Side-chain preferences of a nanobody against a KTSC domain-containing protein

The target, from Lentilactobacillus senioris, has the sequence: MKLGGTQMKLIAINALNKHLKSFWKRPNDQRITLLTFKKDRSLTVVGIENTITIIETGYRHQTYSELTIAEAKHQFKHSFATEFPRSHNVYFEQYKKN

The starting binder, a 121-residue nanobody, has the sequence: QVQLVESGGGSVQAGGSLRLSCAASGYTSSNYTMAWFRQAPGKGDERVAVIDTDTGVTNYADSVKGRFTISQDNAKNTVYLQMNSLKPEDTALYYCASGLYFSRREDADNWGQGTQVTVSS

Co-folded model of the target and the binder:
Amino acid sequence: MKLGGTQMKLIAINALNKHLKSFWKRPNDQRITLLTFKKDRSLTVVGIENTITIIETGYRHQTYSELTIAEAKHQFKHSFATEFPRSHNVYFEQYKKN
Amino acid sequence: QVQLVESGGGSVQAGGSLRLSCAASGYTSSNYTMAWFRQAPGKGDERVAVIDTDTGVTNYADSVKGRFTISQDNAKNTVYLQMNSLKPEDTALYYCASGLYFSRREDADNWGQGTQVTVSS
Repeated sequence: MKLGGTQMKLIAINALNKHLKSFWKRPNDQRITLLTFKKDRSLTVVGIENTITIIETGYRHQTYSELTIAEAKHQFKHSFATEFPRSHNVYFEQYKKN
Repeated sequence: QVQLVESGGGSVQAGGSLRLSCAASGYTSSNYTMAWFRQAPGKGDERVAVIDTDTGVTNYADSVKGRFTISQDNAKNTVYLQMNSLKPEDTALYYCASGLYFSRREDADNWGQGTQVTVSS
């Protein structure tokens, strides 16, 4: 079964935190994309090999490359607070090979 | 349905450069990654570069980091591998592969036939 190209789902923050916890445990070869409800800002986290890349698109247009897991967790917290300051729900999409 | 065709291989002296192309046809607009693998004589497959075609995020094997650059031209459905400062140990059959996030050749959805790169001293 392939888990790619799925529709984005609107999820609550507590559900997002559960997905992120799982992602940080094994980030290789997957991507998470978040959008605000209006879909005008996004945060994307890509894990490839032993590095993580975070992409902000909204108030900031920054890419943070070659992050360790610890650096990525720290940066994600900052990036999420910046781009999703009033979000109670986010559109969520995850791409990975099972 | 997806077909991948490599081109740009050849022979070059050490220190030289080559640019490989991987043209995709039959591709739909789903999110995917494209990767360059190489197989040297008597060795297994090595993924040398990968790109997430939607986000532009790239990654490189340590053996080629700083010398090889993967890039894309989405208007042409083509991914490139710019190979600079080539060494004899870069001699291999280079082929592209596509799929959703994969690290091994056997996990990719599609493969090309490959293009030979030979680097002489």

The site is a strand surface on the target, including Arg31, Val46, Ile48, Thr53, Ile55 and Tyr95, bordered by loops carrying Asp29, Glu49 and Lys97. The binder meets it mainly through CDR2 and CDR3, while its framework Arg47 forms salt bridges with target Asp29 and Glu49. Numbering runs sequentially along each chain and follows no antibody scheme.

All structures and binding outcomes here are computed predictions, not measurements. Each variant is built on and compared with the parent, the best design up to that point.

1. Replacing threonine 55 with valine in the binder's CDR2 is favored by the calculation. Both side chains lie against target Arg31 and Ile55. Valine keeps the branched shape but trades a hydroxyl for a methyl, which probably suits the isoleucine and the aliphatic stem of the arginine. This variant becomes the parent.

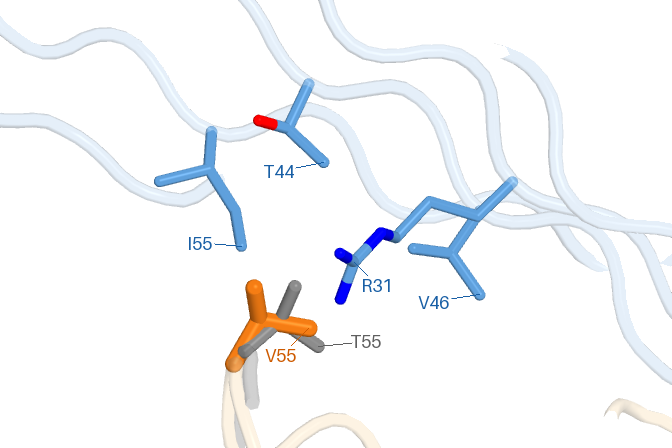
Threonine 55 to valine near target Arg31, Thr44, Val46 and Ile55, with the old side chain gray, the new one orange and target residues blue. In every panel, a dashed line is a polar contact in that particular model; a bond that most other predictions lack is treated as absent in the text.

2. Valine 55 to glutamate is strongly disfavored, and the model finds no reliable binding arrangement. Although target Arg31 offers a possible charge partner, a carboxylate may be costly where valine covered target Ile55. The parent keeps Val55.

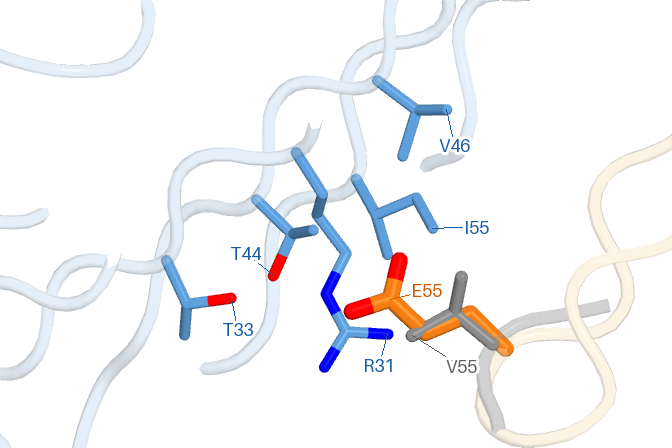
Valine 55 to glutamate, laid onto the parent's pose, with target Arg31, Thr33, Val46 and Ile55.

3. The calculation heavily disfavors tyrosine 101 to isoleucine in CDR3. The parent's tyrosine reaches across target Asp29, Gln30, Arg31, Val46, Ile48 and Tyr95, whereas the variant cannot be placed with confidence. A shorter, branched hydrocarbon presumably cannot span this mixed polar and nonpolar surface. Tyr101 stays.

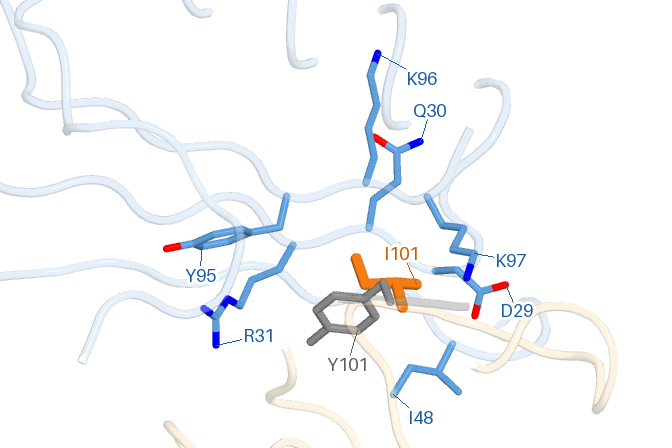
Tyrosine 101 to isoleucine, with target Asp29, Gln30, Arg31, Ile48 and Tyr95.

4. Asparagine 31 to aspartate, in CDR1, is sharply disfavored and dropped. The asparagine rests on target Tyr95, and in the starting design also hydrogen-bonds to it; with aspartate the complex becomes uncertain. Since the two are nearly the same size, the added charge or lost amide donor is the likely cause.

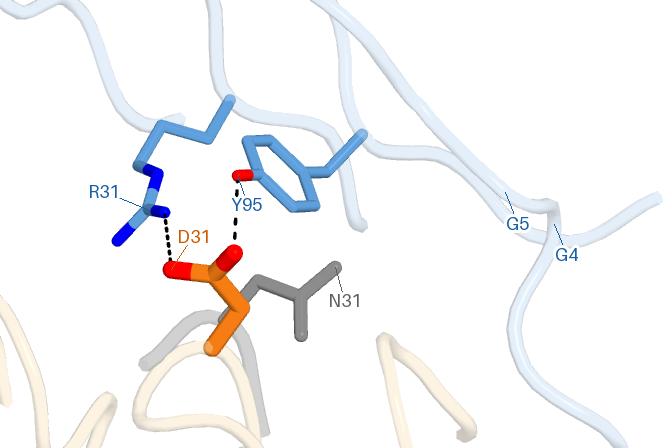
Asparagine 31 to aspartate, with target Gly4, Gly5, Arg31 and Tyr95.

5. With valine 57 to lysine in CDR2, the variant is strongly disfavored. Valine sits on target Val46 and Thr53, and lysine yields no dependable pose. A long, charged side chain seems ill suited to this close, largely nonpolar contact, so the parent stands.

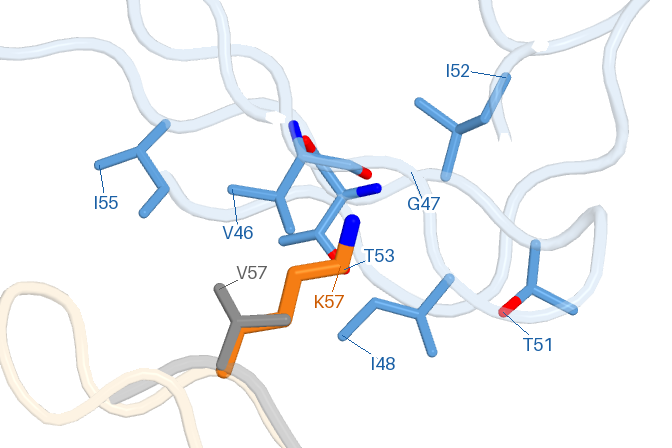
Valine 57 to lysine, laid onto the parent's pose, with target Val46, Ile48, Thr53 and Ile55.

6. Two CDR3 replacements, tyrosine 101 to tryptophan and phenylalanine 102 to tyrosine, are together heavily disfavored. The parent's Tyr101 makes broad contact while its Phe102 only grazes target Asp29 and Lys97; the variant has no convincing pose. The larger indole may not fit, but the two effects cannot be separated. Neither is kept.

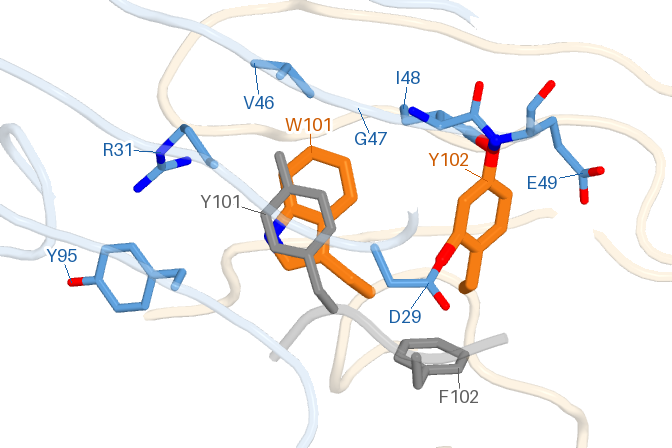
Tyrosine 101 to tryptophan and phenylalanine 102 to tyrosine, with target Asp29, Arg31, Val46, Ile48 and Tyr95.

7. The calculation disfavors serine 29 to tyrosine, in CDR1, combined with valine 55 to tyrosine. Binder position 29 loses its faint contact with target Leu3. Tyr55 still meets target Arg31 and Ile55 and adds Thr44, so a wider footprint does not ensure a better design. The ring may be too bulky, though either replacement could be responsible, and both are discarded.

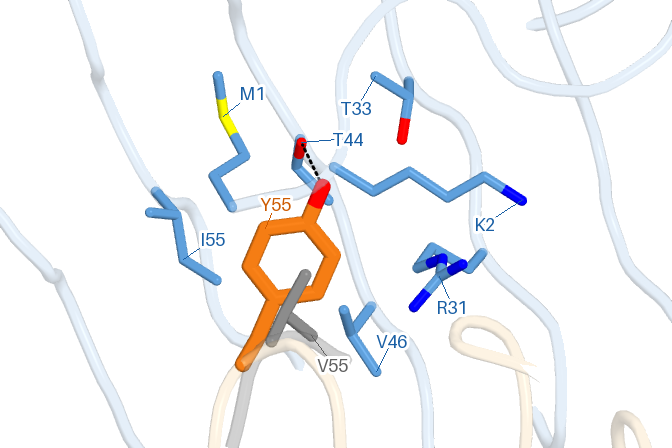
Valine 55 to tyrosine, with target Arg31, Thr33, Thr44, Val46 and Ile55.

8. Serine 29 to glycine is neither favored nor disfavored. The serine only brushes target Leu3 and glycine makes no lasting contact, suggesting that this side chain contributes little. The parent is unchanged.

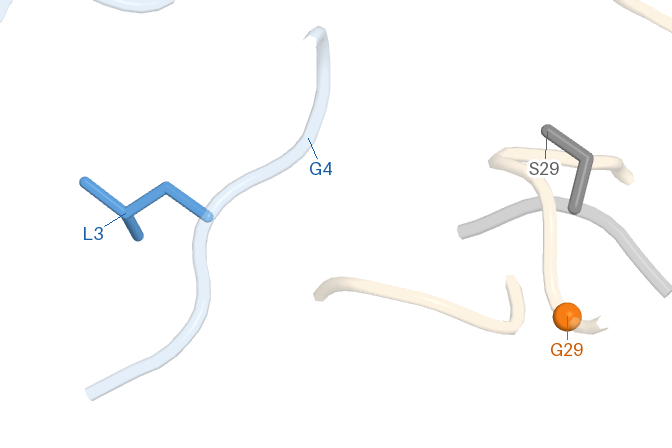
Serine 29 to glycine, with target Leu3 and Gly4.

9. The calculation is essentially indifferent to serine 30 to methionine in CDR1. Neither residue engages the target consistently, so the added hydrophobic chain has nothing to cover. Binder Asp107 gains packing against target Lys97 without evident benefit, and the replacement is not adopted.

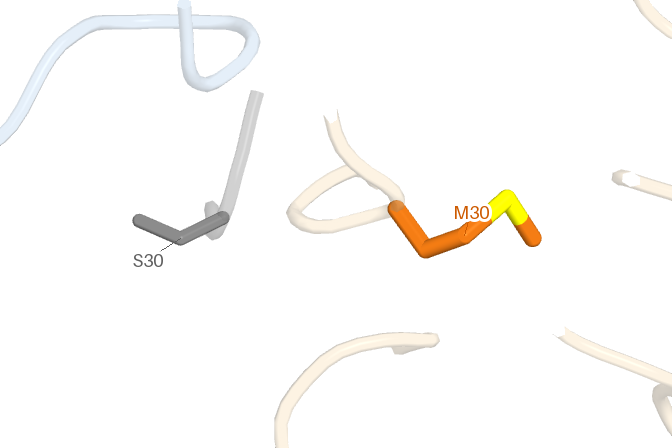
Serine 30 to methionine, with the parent laid onto the new pose and no target residue close enough to draw.

10. Aspartate 52 to serine, in CDR2, is strongly disfavored. The aspartate forms a salt bridge with target Arg31, and with the shorter, neutral serine no trustworthy complex emerges. This charge pair appears to be an anchor that neighboring binder Asp54 cannot supply alone. Asp52 is retained.

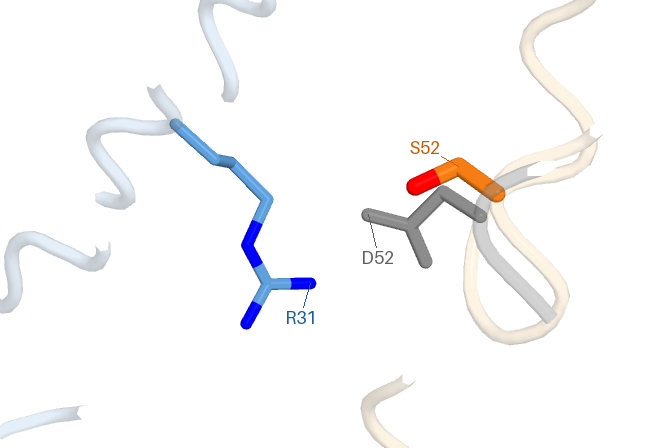
Aspartate 52 to serine, with target Arg31.

11. Pairing asparagine 59 to tyrosine in CDR2 with tyrosine 101 to threonine is sharply disfavored. In the parent, Asn59 lies on target Ile48 and Glu49 and hydrogen-bonds to Thr51; the variant's placement is unresolved. Given variant 3, losing the ring at binder position 101 could be enough to explain this, so it says little about Tyr59. The parent stands.

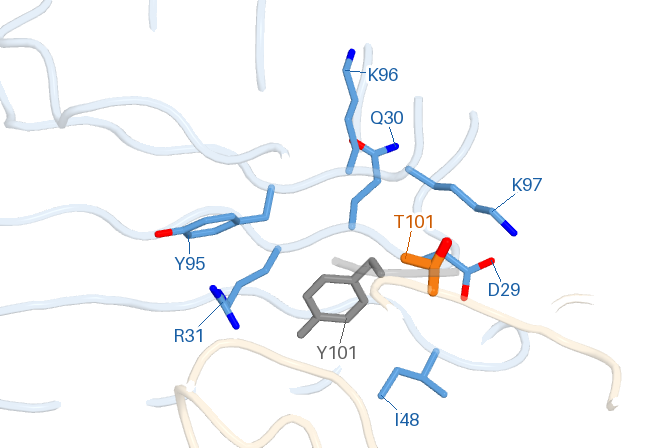
Tyrosine 101 to threonine, with target Asp29, Gln30, Arg31, Ile48 and Tyr95.

12. The calculation favors leucine 100 to isoleucine in CDR3. Leucine packs against target Tyr95, while isoleucine also reaches Gly4 and Lys96, and binder Asp109 gains a salt bridge with target Lys97. Branching nearer the backbone may seat the loop better. This is the new parent.

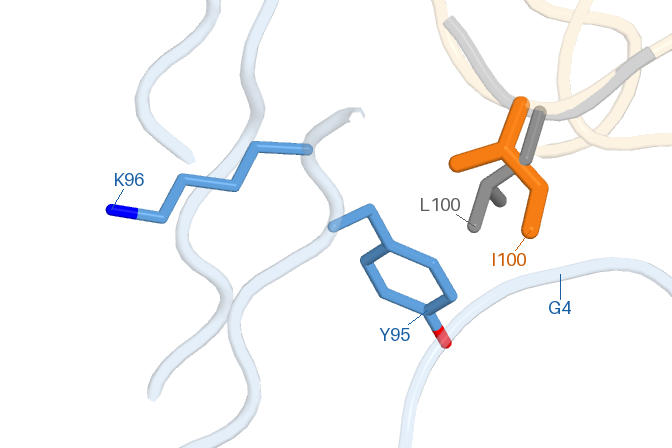
Leucine 100 to isoleucine, with target Gly4, Tyr95 and Lys96.

13. Asparagine 59 to proline, together with asparagine 110 to aspartate in CDR3, is disfavored. Proline keeps the contacts with target Ile48 and Glu49, and neither residue at binder position 110 holds a contact with the target. Proline's backbone constraint or the added charge could be responsible, but the contacts do not settle it. Neither is carried forward.

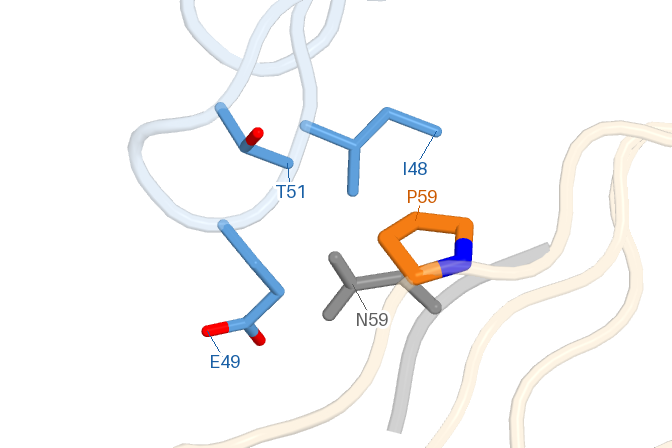
Asparagine 59 to proline, with target Ile48, Glu49 and Thr51.

14. Serine 103 to valine, in CDR3, is favored by the calculation. A glancing contact with target Asp29 becomes real packing, and binder Asp107 now also lies against target Lys97. Valine plausibly fills space at the edge of the site that serine leaves open. The variant takes over as parent.

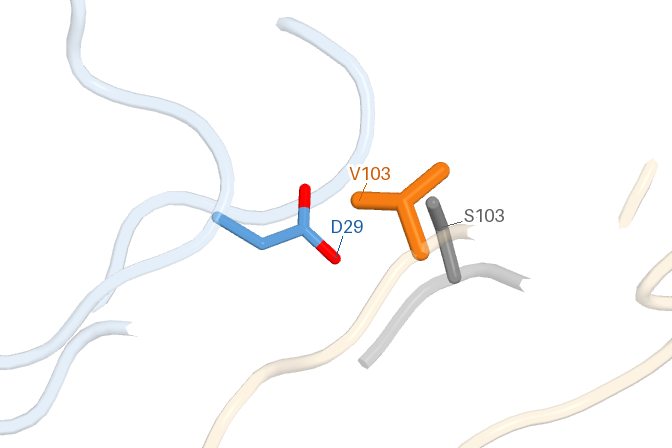
Serine 103 to valine, with target Asp29.

15. The calculation favors serine 30 to arginine combined with asparagine 59 to tyrosine. Serine skims target Leu3 in this parent, while arginine has no persistent partner. Tyr59 lies on target Ile48 and Glu49 without the asparagine's hydrogen bond to Thr51. Binder framework Lys65 gains a salt bridge with target Glu66, and binder Ile100 loses contact with target Lys96. Neither replacement can be credited alone, and both enter the parent.

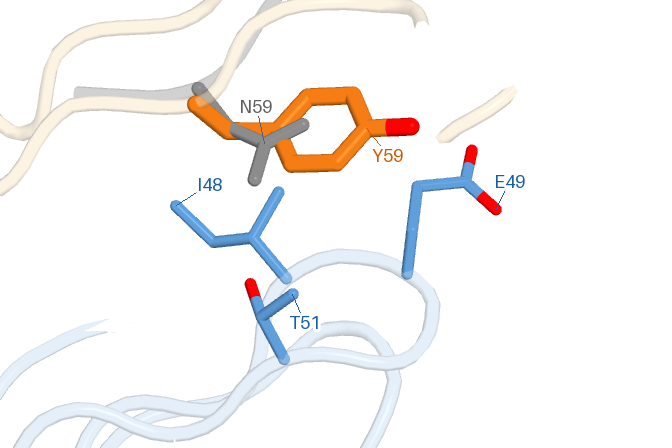
Asparagine 59 to tyrosine, with target Ile48, Glu49 and Thr51.

16. Tyrosine 59 to glycine leaves the prediction about level. Contact with target Ile48 and Glu49 becomes marginal, and binder Lys65 loses its salt bridge with target Glu66. Neither the ring nor that bridge therefore seems essential, which cautions against attributing the previous gain to them. The parent keeps Tyr59.

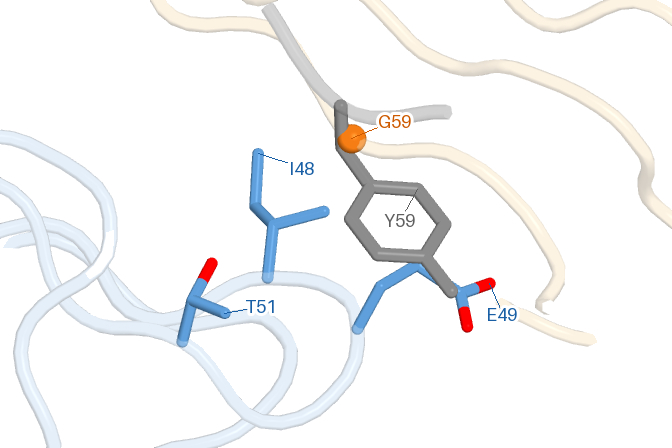
Tyrosine 59 to glycine, with target Ile48, Glu49 and Thr51.

17. Tyrosine 101 to alanine is heavily disfavored and is not kept. A methyl group cannot cover the stretch from target Asp29 to Tyr95 that the tyrosine spans, and no well-defined complex is predicted. The intervening improvements evidently do not compensate for losing this ring.

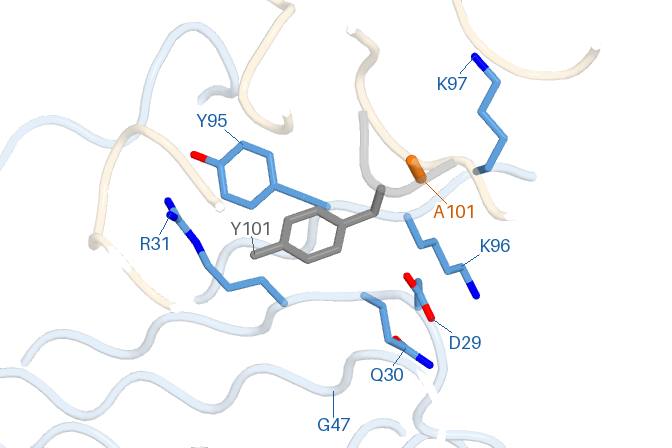
Tyrosine 101 to alanine, laid onto the parent's pose, with target Asp29, Gln30, Arg31 and Tyr95.

The best design is variant 15, which carries Arg30, Val55, Tyr59, Ile100 and Val103. The calculation strongly favors it over the start and predicts its interface with confidence.

Its sequence is: QVQLVESGGGSVQAGGSLRLSCAASGYTSRNYTMAWFRQAPGKGDERVAVIDTDVGVTYYADSVKGRFTISQDNAKNTVYLQMNSLKPEDTALYYCASGIYFVRREDADNWGQGTQVTVSS

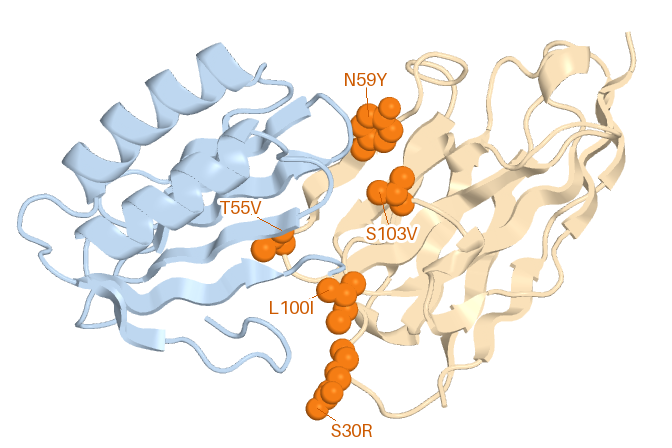
The final complex, with the target pale blue, the binder pale orange and side chains that differ from the start as orange spheres.

Against this target, the predictions favor a binder centered on Tyr101, which spans the surface around target Arg31, Ile48 and Tyr95, and on Asp52, which pairs with target Arg31. They favor compact, branched, nonpolar side chains around that center: binder Val55 on target Arg31 and Ile55, Val57 on Val46 and Thr53, Ile100 on Tyr95, and Val103 on Asp29.

The final model also places binder Tyr32 against target Leu3, Gly4 and Tyr95, and Val50 against target Ile48. Its salt bridges include binder Arg47 to target Asp29 and Glu49, binder Asp54 to target Arg31, and binder Asp109 to target Lys97. These binder positions are not varied, so their importance is untested.

The predictions argue against replacing binder Tyr101, neutralizing Asp52, or introducing aspartate at position 31, glutamate at 55 or lysine at 57. Binder positions 29, 30 and 59 appear more tolerant, although the paired variants containing Tyr29 or Pro59 are disfavored.